The target is a bacterial cupin type-2 domain-containing protein.

Target sequence: MEIIKMDQLKGTERWEGITVKKILKNEDTQVMNLVLQPGDKVPEHSVPVNVFFYIVEGKGTLRIGDEKKVVEAKDIIPCTPNTKMSLQADQGEKFVVLNIKTPSL

Starting nanobody, numbered sequentially along the chain: QVQLQESGGGVVGPGGSLRLACAFSGRTFSDYLIAWFRQTPGEERDFVAAINWKGNRASYGDFVEGRFTITRDNAKNTVNLQMNFLKPEDTADYYCAAVDVDYGLYFYDYWGQGTQVTVSS

Computed backbone of the complex, before any changes:
Amino acid sequence: MEIIKMDQLKGTERWEGITVKKILKNEDTQVMNLVLQPGDKVPEHSVPVNVFFYIVEGKGTLRIGDEKKVVEAKDIIPCTPNTKMSLQADQGEKFVVLNIKTPSL
Amino acid sequence: QVQLQESGGGVVGPGGSLRLACAFSGRTFSDYLIAWFRQTPGEERDFVAAINWKGNRASYGDFVEGRFTITRDNAKNTVNLQMNFLKPEDTADYYCAAVDVDYGLYFYDYWGQGTQVTVSS
Repeated sequence: MEIIKMDQLKGTERWEGITVKKILKNEDTQVMNLVLQPGDKVPEHSVPVNVFFYIVEGKGTLRIGDEKKVVEAKDIIPCTPNTKMSLQADQGEKFVVLNIKTPSL
Repeated sequence: QVQLQESGGGVVGPGGSLRLACAFSGRTFSDYLIAWFRQTPGEERDFVAAINWKGNRASYGDFVEGRFTITRDNAKNTVNLQMNFLKPEDTADYYCAAVDVDYGLYFYDYWGQGTQVTVSS
């Protein structure tokens, strides 16, 4: 049984301080951990596969298509293929999410 | 940096065929998923097709309806879009785009300049 501990992964810094950790990847599933500092933003993007987010820690705002919602730890947010999405951490706290793609890119 | 260059656009009659090519340079091609989008003036870009880094999994926008085929040649650093049974509604600028398969959270970080496809009788 393999156990992956997110807090022990170094990750790679992308775009002004967002940490991206590659958790697992196979043909069917791609899991990434995103660590946003307070106020950080992942800009609008889309991918040609199903995505969902799981909020690990903190509070932030997700835009999925034309809808914008405040989300918090334990929330699960699906996003269908080719739907625009963006994320922004609240001011004053870290925002930690999983991004899950099925299938992988 | 990554550069993408489209070619193969032109004018064709309804029911005709065109083959678009996207040439990739500047980084390791196998690190990237490649997609095609299209755009008419005053509208947002529409997803047309995407192909994974291996070239063995493709996806298509609903309007394609089996008429287009995306393929990939990693030896030549190219992606092709074979477009068959073209309709006037397919008239648009066609763009290729690239996203890093492992770290691309800002998907389609790189875009070509586009190639015009015109379908007219």

All structures and binding outcomes here are predictions from modelled complexes, not measurements.

Problem: The binder's L33, in CDR1, packs against target L105. If L33W were the only difference from the starting design, would binding remain the same?

Solution: No, it is predicted to decrease, and no reliable pose emerges. The indole may be too bulky for this spot. The starting design remains the incumbent, the best so far.

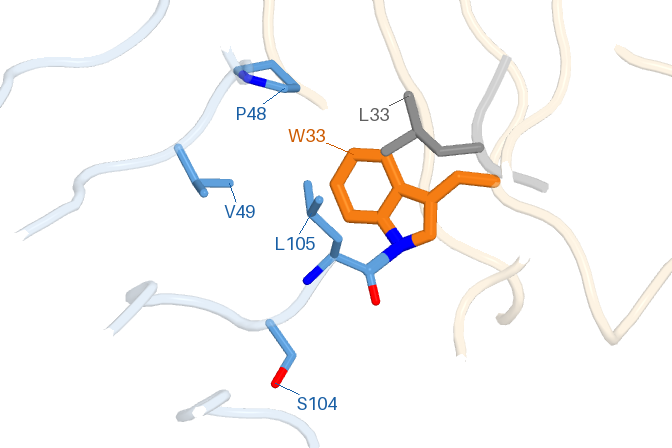
L33W beside target P48 and L105, with the old side chain gray, the new one orange and target residues blue. Here and below, any dashes link polar atoms that lie close in one sampled model; the text follows the consensus of the predictions, so the two can differ.

Problem: In the binder's CDR3, Y103 makes a backbone hydrogen bond with target R14, and F107 lies against target H45, S46 and V47. Do Y103G and F107L make the binder stickier?

Solution: No, less sticky in the prediction, with an uncertain placement. Removing two aromatic rings may cost packing and loosen the loop, though neither mutation can be blamed alone.

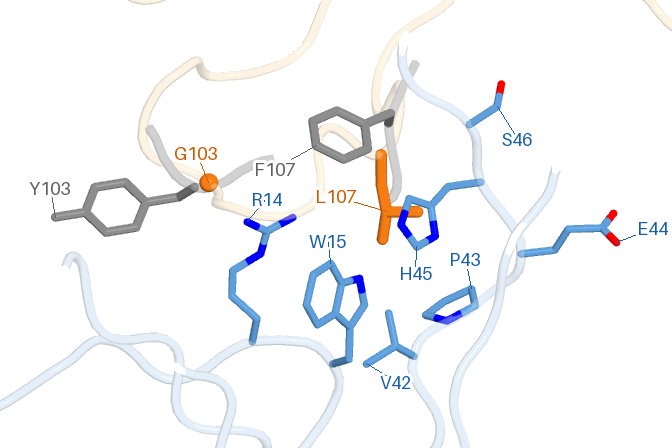
Y103G and F107L with target R14, W15, H45 and S46.

Problem: Binder A50, in CDR2, touches target P48, while D102, in CDR3, forms salt bridges with target K22 and K25. Do A50L and D102E leave the target bound more firmly?

Solution: No, less firmly, as computed, and the complex has no dependable geometry. Glutamate keeps the negative charge, so extra size at either position is a plausible cause.

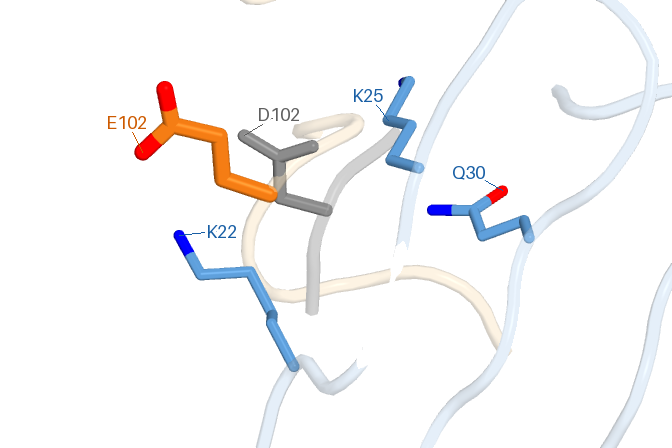
D102E near target K22, K25 and Q30.

Problem: Binder L33 rests on target L105, and R57, in CDR2, on target P103. Does a variant with L33R and R57H hold on more tightly?

Solution: Seemingly not; its predicted grip loosens, and its pose is unclear. Arginine may suit the nonpolar contact poorly, or histidine may lack the reach of the residue it replaces.

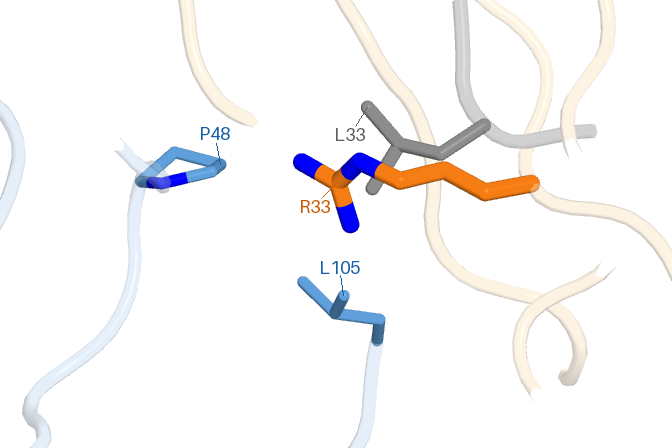
L33R beside target P48 and L105.

Problem: Binder Y106, in CDR3, packs against target W15 and V42. Is Y106K likely to strengthen binding?

Solution: No, it is expected to weaken it. There is no trustworthy pose to inspect, but a charged amine is probably unwelcome on this hydrophobic patch.

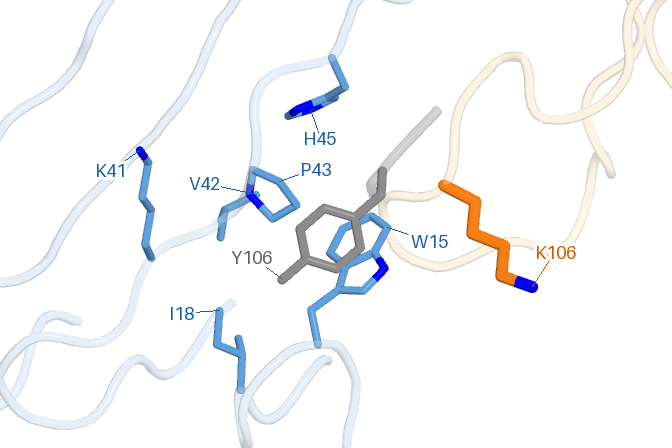
Y106K among target W15, V42 and H45.

Problem: Y106W puts a larger aromatic in place of the same tyrosine, next to target W15 and V42. Does it improve, impair or maintain binding?

Solution: It likely maintains predicted binding, so the incumbent stays. The tryptophan leaves target W15, keeps V42, and reaches target L34, H45, F53, L87 and N99. A large hydrophobe seems tolerated, though its wider contacts bring no clear advantage.

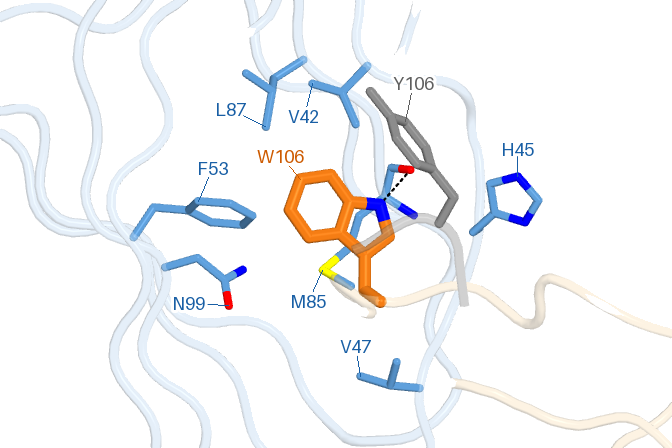
Y106W, with the old binder laid onto the new pose, near target V42, H45, F53 and L87.

Problem: Binder V99, in CDR3, has no consistent target contact, while Y106 meets target W15 and V42. If V99L and Y106L were the only changes, would binding remain the same?

Solution: No, it is predicted to increase, and this variant becomes the incumbent. Binder L99 reaches target L105, which binder L33 stops touching. Binder L106 keeps target W15 and V42 and adds H45. Either leucine could be improving the nonpolar fit.

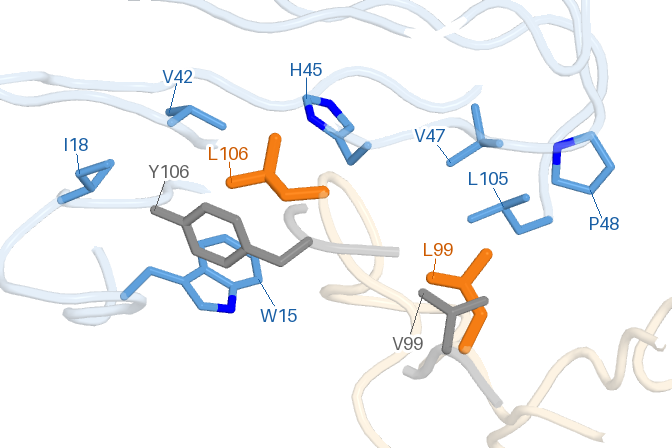
V99L and Y106L with target W15, V42, H45 and L105.

Problem: The binder's new L99 leans on target L105. Does L99A make the binder stickier?

Solution: No, it is modelled as far less sticky, with no convincing pose. Alanine is probably too short to reach the target leucine, just as the original valine makes no steady contact.

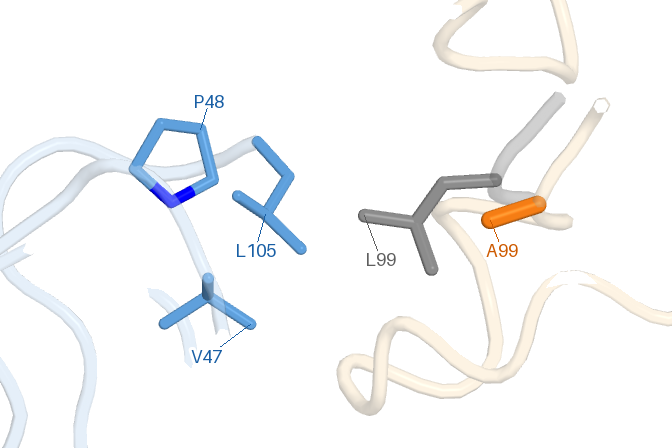
L99A facing target V47, P48 and L105.

Problem: The binder's own L105, in CDR3, contacts target V20, M32, L34 and N99, and makes a backbone hydrogen bond with target H45. Does L105V leave the target bound more firmly?

Solution: Yes, more firmly by prediction, and the mutation is kept. The valine packs against target M32 and L105, and binder L33 regains target L105. A smaller side chain may let the loop settle differently, though the contacts alone do not explain the gain.

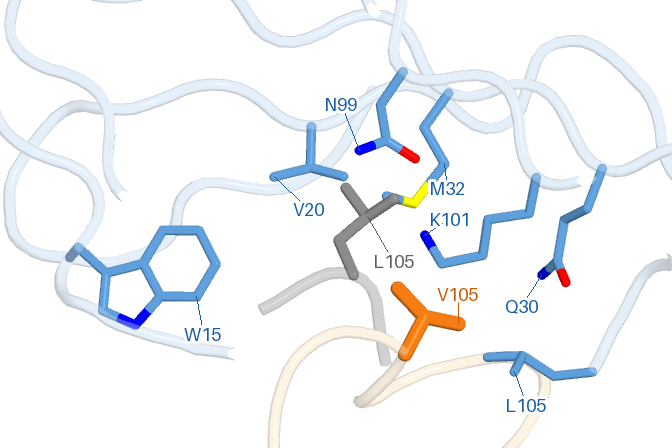
Binder L105V among target V20, M32, N99 and L105.

Problem: In CDR3, binder G104 grazes target R14, and F107 sits against target W15, P43 and H45. Does a variant with G104K and F107G hold on more tightly?

Solution: Seemingly yes, as computed, and both mutations join the incumbent. K104 only brushes target R14 and W15, and G107 target H45 and S46. Elsewhere, binder R57 gains a salt bridge with target D28, and binder Y103 settles against target Q30 and M32. The benefit may therefore be indirect, through repositioning.

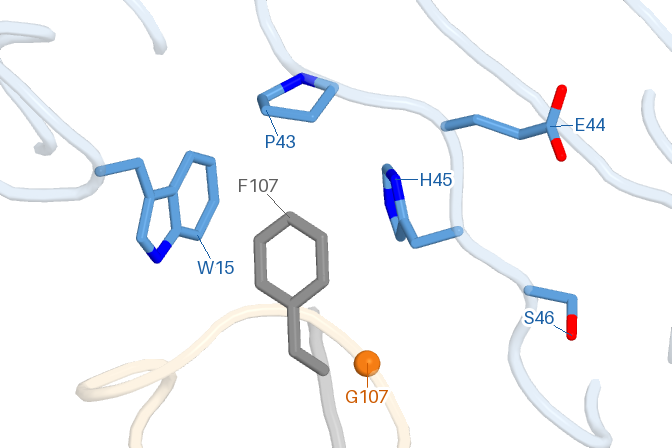
F107G beside target W15, P43, H45 and S46.

Problem: Binder A50 touches target P48, while Y103 hydrogen-bonds to target Q30 and packs against it and M32. Do A50P and Y103R improve, impair or maintain binding?

Solution: They likely impair it, by a large predicted margin. P50 still meets target P48, but R103 merely skims target R14. Binder R57 trades its salt bridge with target D28 for a hydrogen bond to the backbone of target S104. Lost aromatic packing may be responsible, although proline could also strain CDR2.

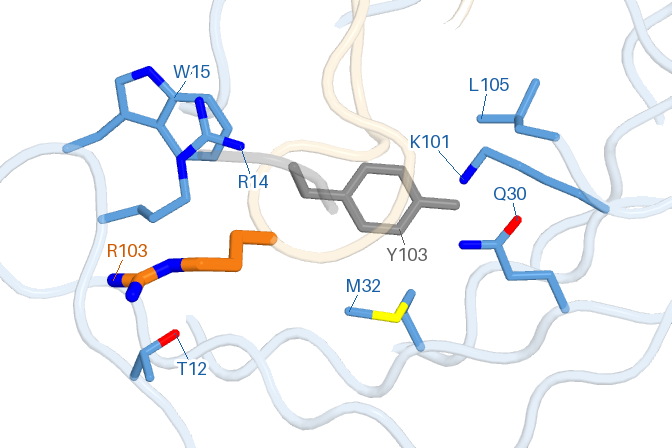
Y103R near target R14, Q30 and M32.

Problem: Binder V101, in CDR3, touches target L105 and makes a backbone hydrogen bond with target Q30. If V101A were the only difference from the incumbent, would binding remain the same?

Solution: No, it is expected to decrease. Alanine keeps both contacts and adds a backbone hydrogen bond with target K25, so the cause is not obvious. It may cover the target leucine less fully.

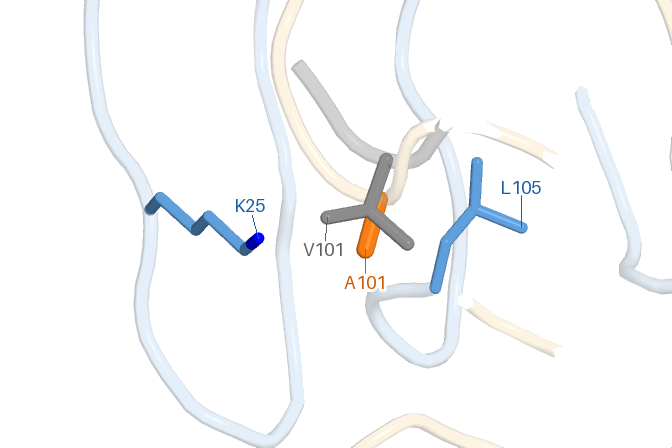
V101A with target K25 and L105.

Problem: Binder R57 pairs with target D28 and lies along target P103. Does R57V make the binder stickier?

Solution: No, less sticky in the model. Valine loses the salt bridge and hardly reaches target P103. Arginine's length and positive charge appear to suit this acidic loop of the target.

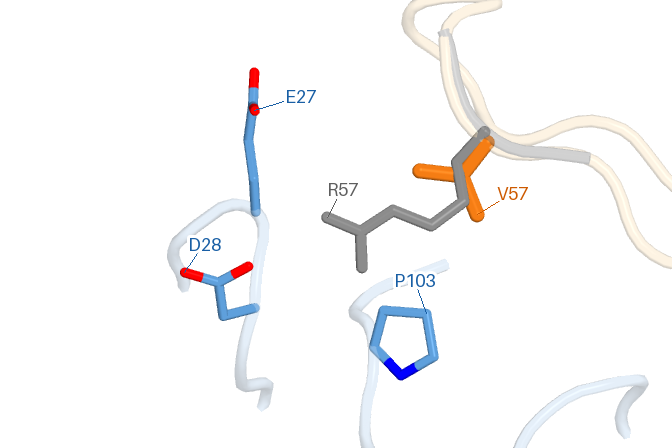
R57V near target E27, D28 and P103.

Problem: Binder Y103 hydrogen-bonds to target Q30 and rests against it and M32, while L106 meets target W15, V42 and H45. Do Y103F and L106I leave the target bound more firmly?

Solution: Yes, more firmly according to the prediction, and both carry forward. F103 makes a backbone hydrogen bond with target W15 and nestles among target W15, M32, V47, K101 and L105. I106 adds target P43 to the leucine's partners, and binder D102 gains packing against target K22. Shedding the hydroxyl may let the ring occupy a more nonpolar site, but isoleucine could share the credit.

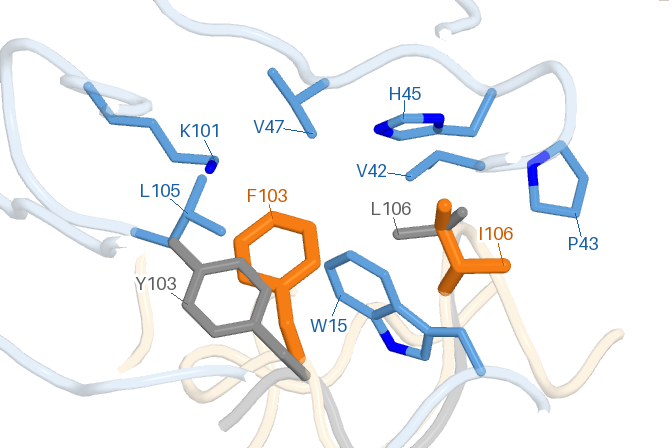
Y103F and L106I among target W15, V42, P43, V47 and L105.

Problem: Binder L33 contacts target P48 and L105, and G107 lightly touches target H45. Does a variant with L33Y and G107S hold on more tightly?

Solution: Seemingly not; its computed grip loosens greatly, and it cannot be placed reliably. Tyrosine may crowd position 33, as suspected for tryptophan, or serine may disturb a loop shape that glycine allows.

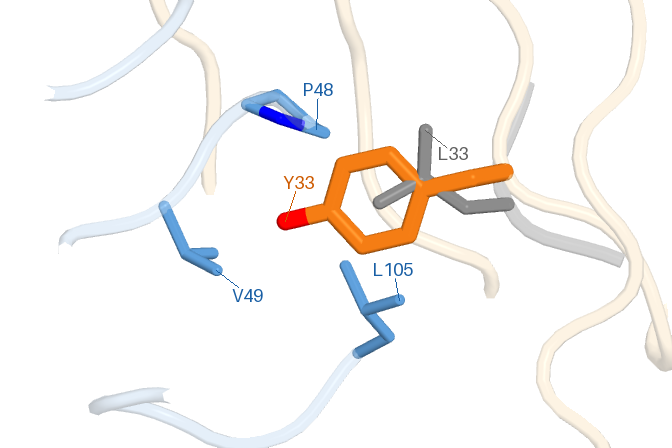
L33Y beside target P48, V49 and L105.

Problem: Binder D109, near the end of CDR3, makes no lasting contact with the target. Is D109A likely to strengthen binding?

Solution: Yes, stronger binding is predicted, making this variant the incumbent. Alanine has no steady target partner either, so contacts do not explain the result. Removing the charge might alter the loop's preferred shape.

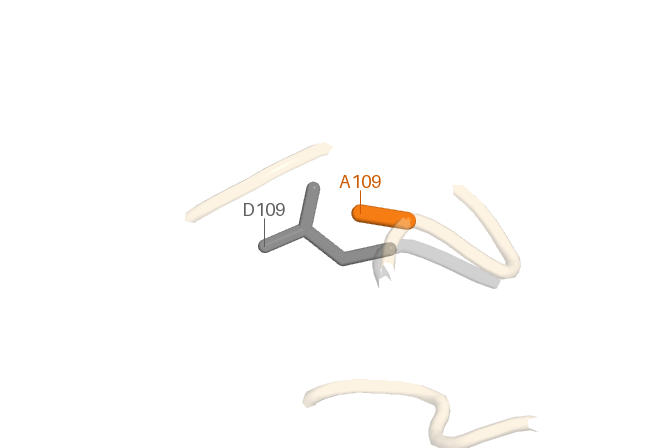
D109A, with no target residue close enough to be drawn.

Problem: Binder L33 packs against target P48 and L105. Binder V101 touches that same leucine and makes a backbone hydrogen bond with target Q30. Do L33G and V101F improve, impair or maintain binding?

Solution: They likely impair it severely, as modelled, and leave the pose unresolved. Glycine could open a gap beside target L105, while phenylalanine could overfill the neighbouring space.

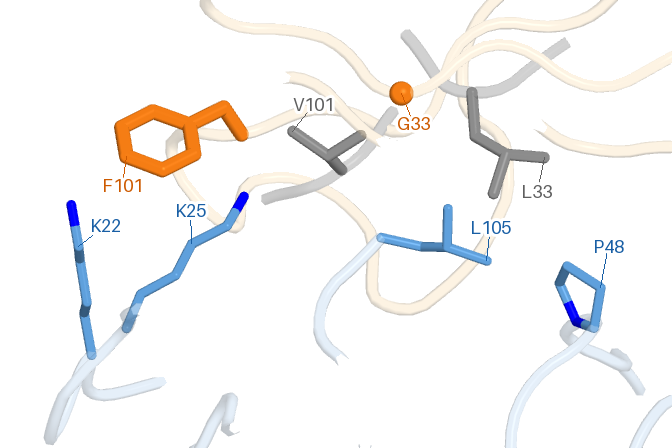
L33G and V101F with target K25, P48 and L105.

Problem: Binder Y108, in CDR3, only brushes target S46 and P48. If Y108K were the sole change, would binding remain the same?

Solution: No, it is predicted to decrease sharply, with no credible pose. Such light contacts hardly account for the loss. The ring may support CDR3 itself, or a charge may be poorly tolerated here.

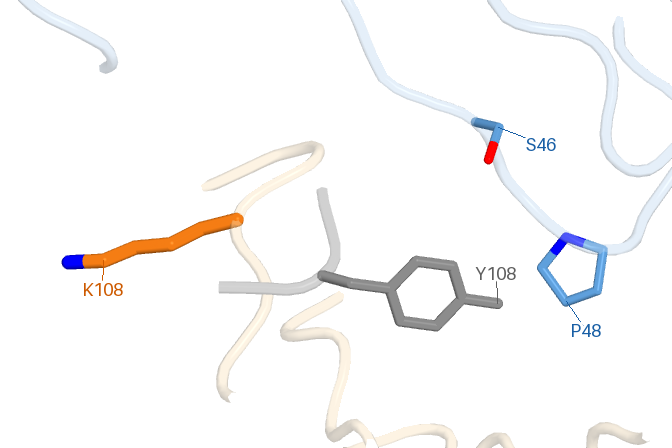
Y108K, with the variant laid onto the earlier design's pose, near target S46 and P48.

Problem: Binder V101 rests on target L105 and has its backbone hydrogen bond with target Q30, while binder V105 grazes target W15. Do V101N and V105P make the binder stickier?

Solution: No, far less sticky by prediction. N101 still touches target L105, and P105 just reaches target H45. However, binder D102 loses a backbone hydrogen bond with target R14, and binder F103 loses its packing against target W15 and H45. Proline may distort the loop, and polar asparagine may be a poor partner for leucine.

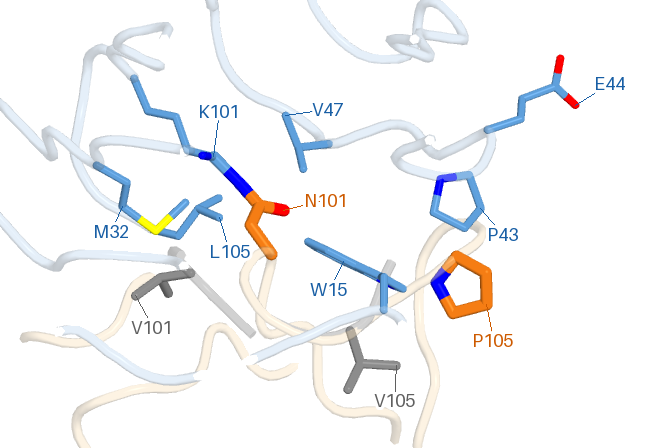
V101N and V105P, with the old binder laid onto the new pose, near target W15, M32 and L105.

The best design overall carries V99L, Y103F, G104K, L105V, Y106I, F107G and D109A. It is predicted to bind far better than the starting nanobody, and its interface is modelled with confidence.

Final sequence: QVQLQESGGGVVGPGGSLRLACAFSGRTFSDYLIAWFRQTPGEERDFVAAINWKGNRASYGDFVEGRFTITRDNAKNTVNLQMNFLKPEDTADYYCAALDVDFKVIGYAYWGQGTQVTVSS

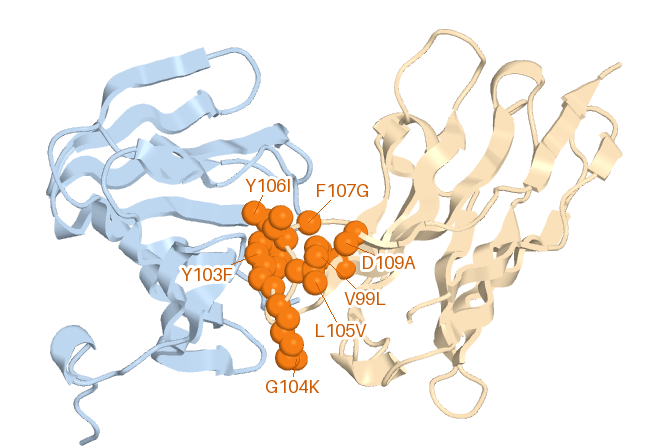
The whole final complex, with the target pale blue, the binder pale orange and side chains that differ from the start as orange spheres.

The predictions favor a hydrophobic CDR3 core with well-fitted side chains. Binder F103 lies among target W15, M32, H45, V47, K101 and L105, and binder I106 covers target W15, V42, P43 and H45, though these two residues arrive only as a pair. Medium aliphatic side chains at binder L33, L99 and V101 gather around target L105, while binder F47 and A50 meet target P48. Complementary charges flank this core: binder D102 pairs with target K22 and K25, binder K54 with target E27, and binder R57 with target D28.

Smaller residues are favored at some other binder positions: valine at 105, alanine at 109 and, together with K104, glycine at 107. The predictions argue against trimming binder L99 or V101 to alanine, replacing R57 with valine, putting tryptophan at 33, or placing lysine at 106 or 108. Every variant that replaces binder L33 or removes the aromatic ring at 103 also fares worse, although most of that evidence comes from paired mutations.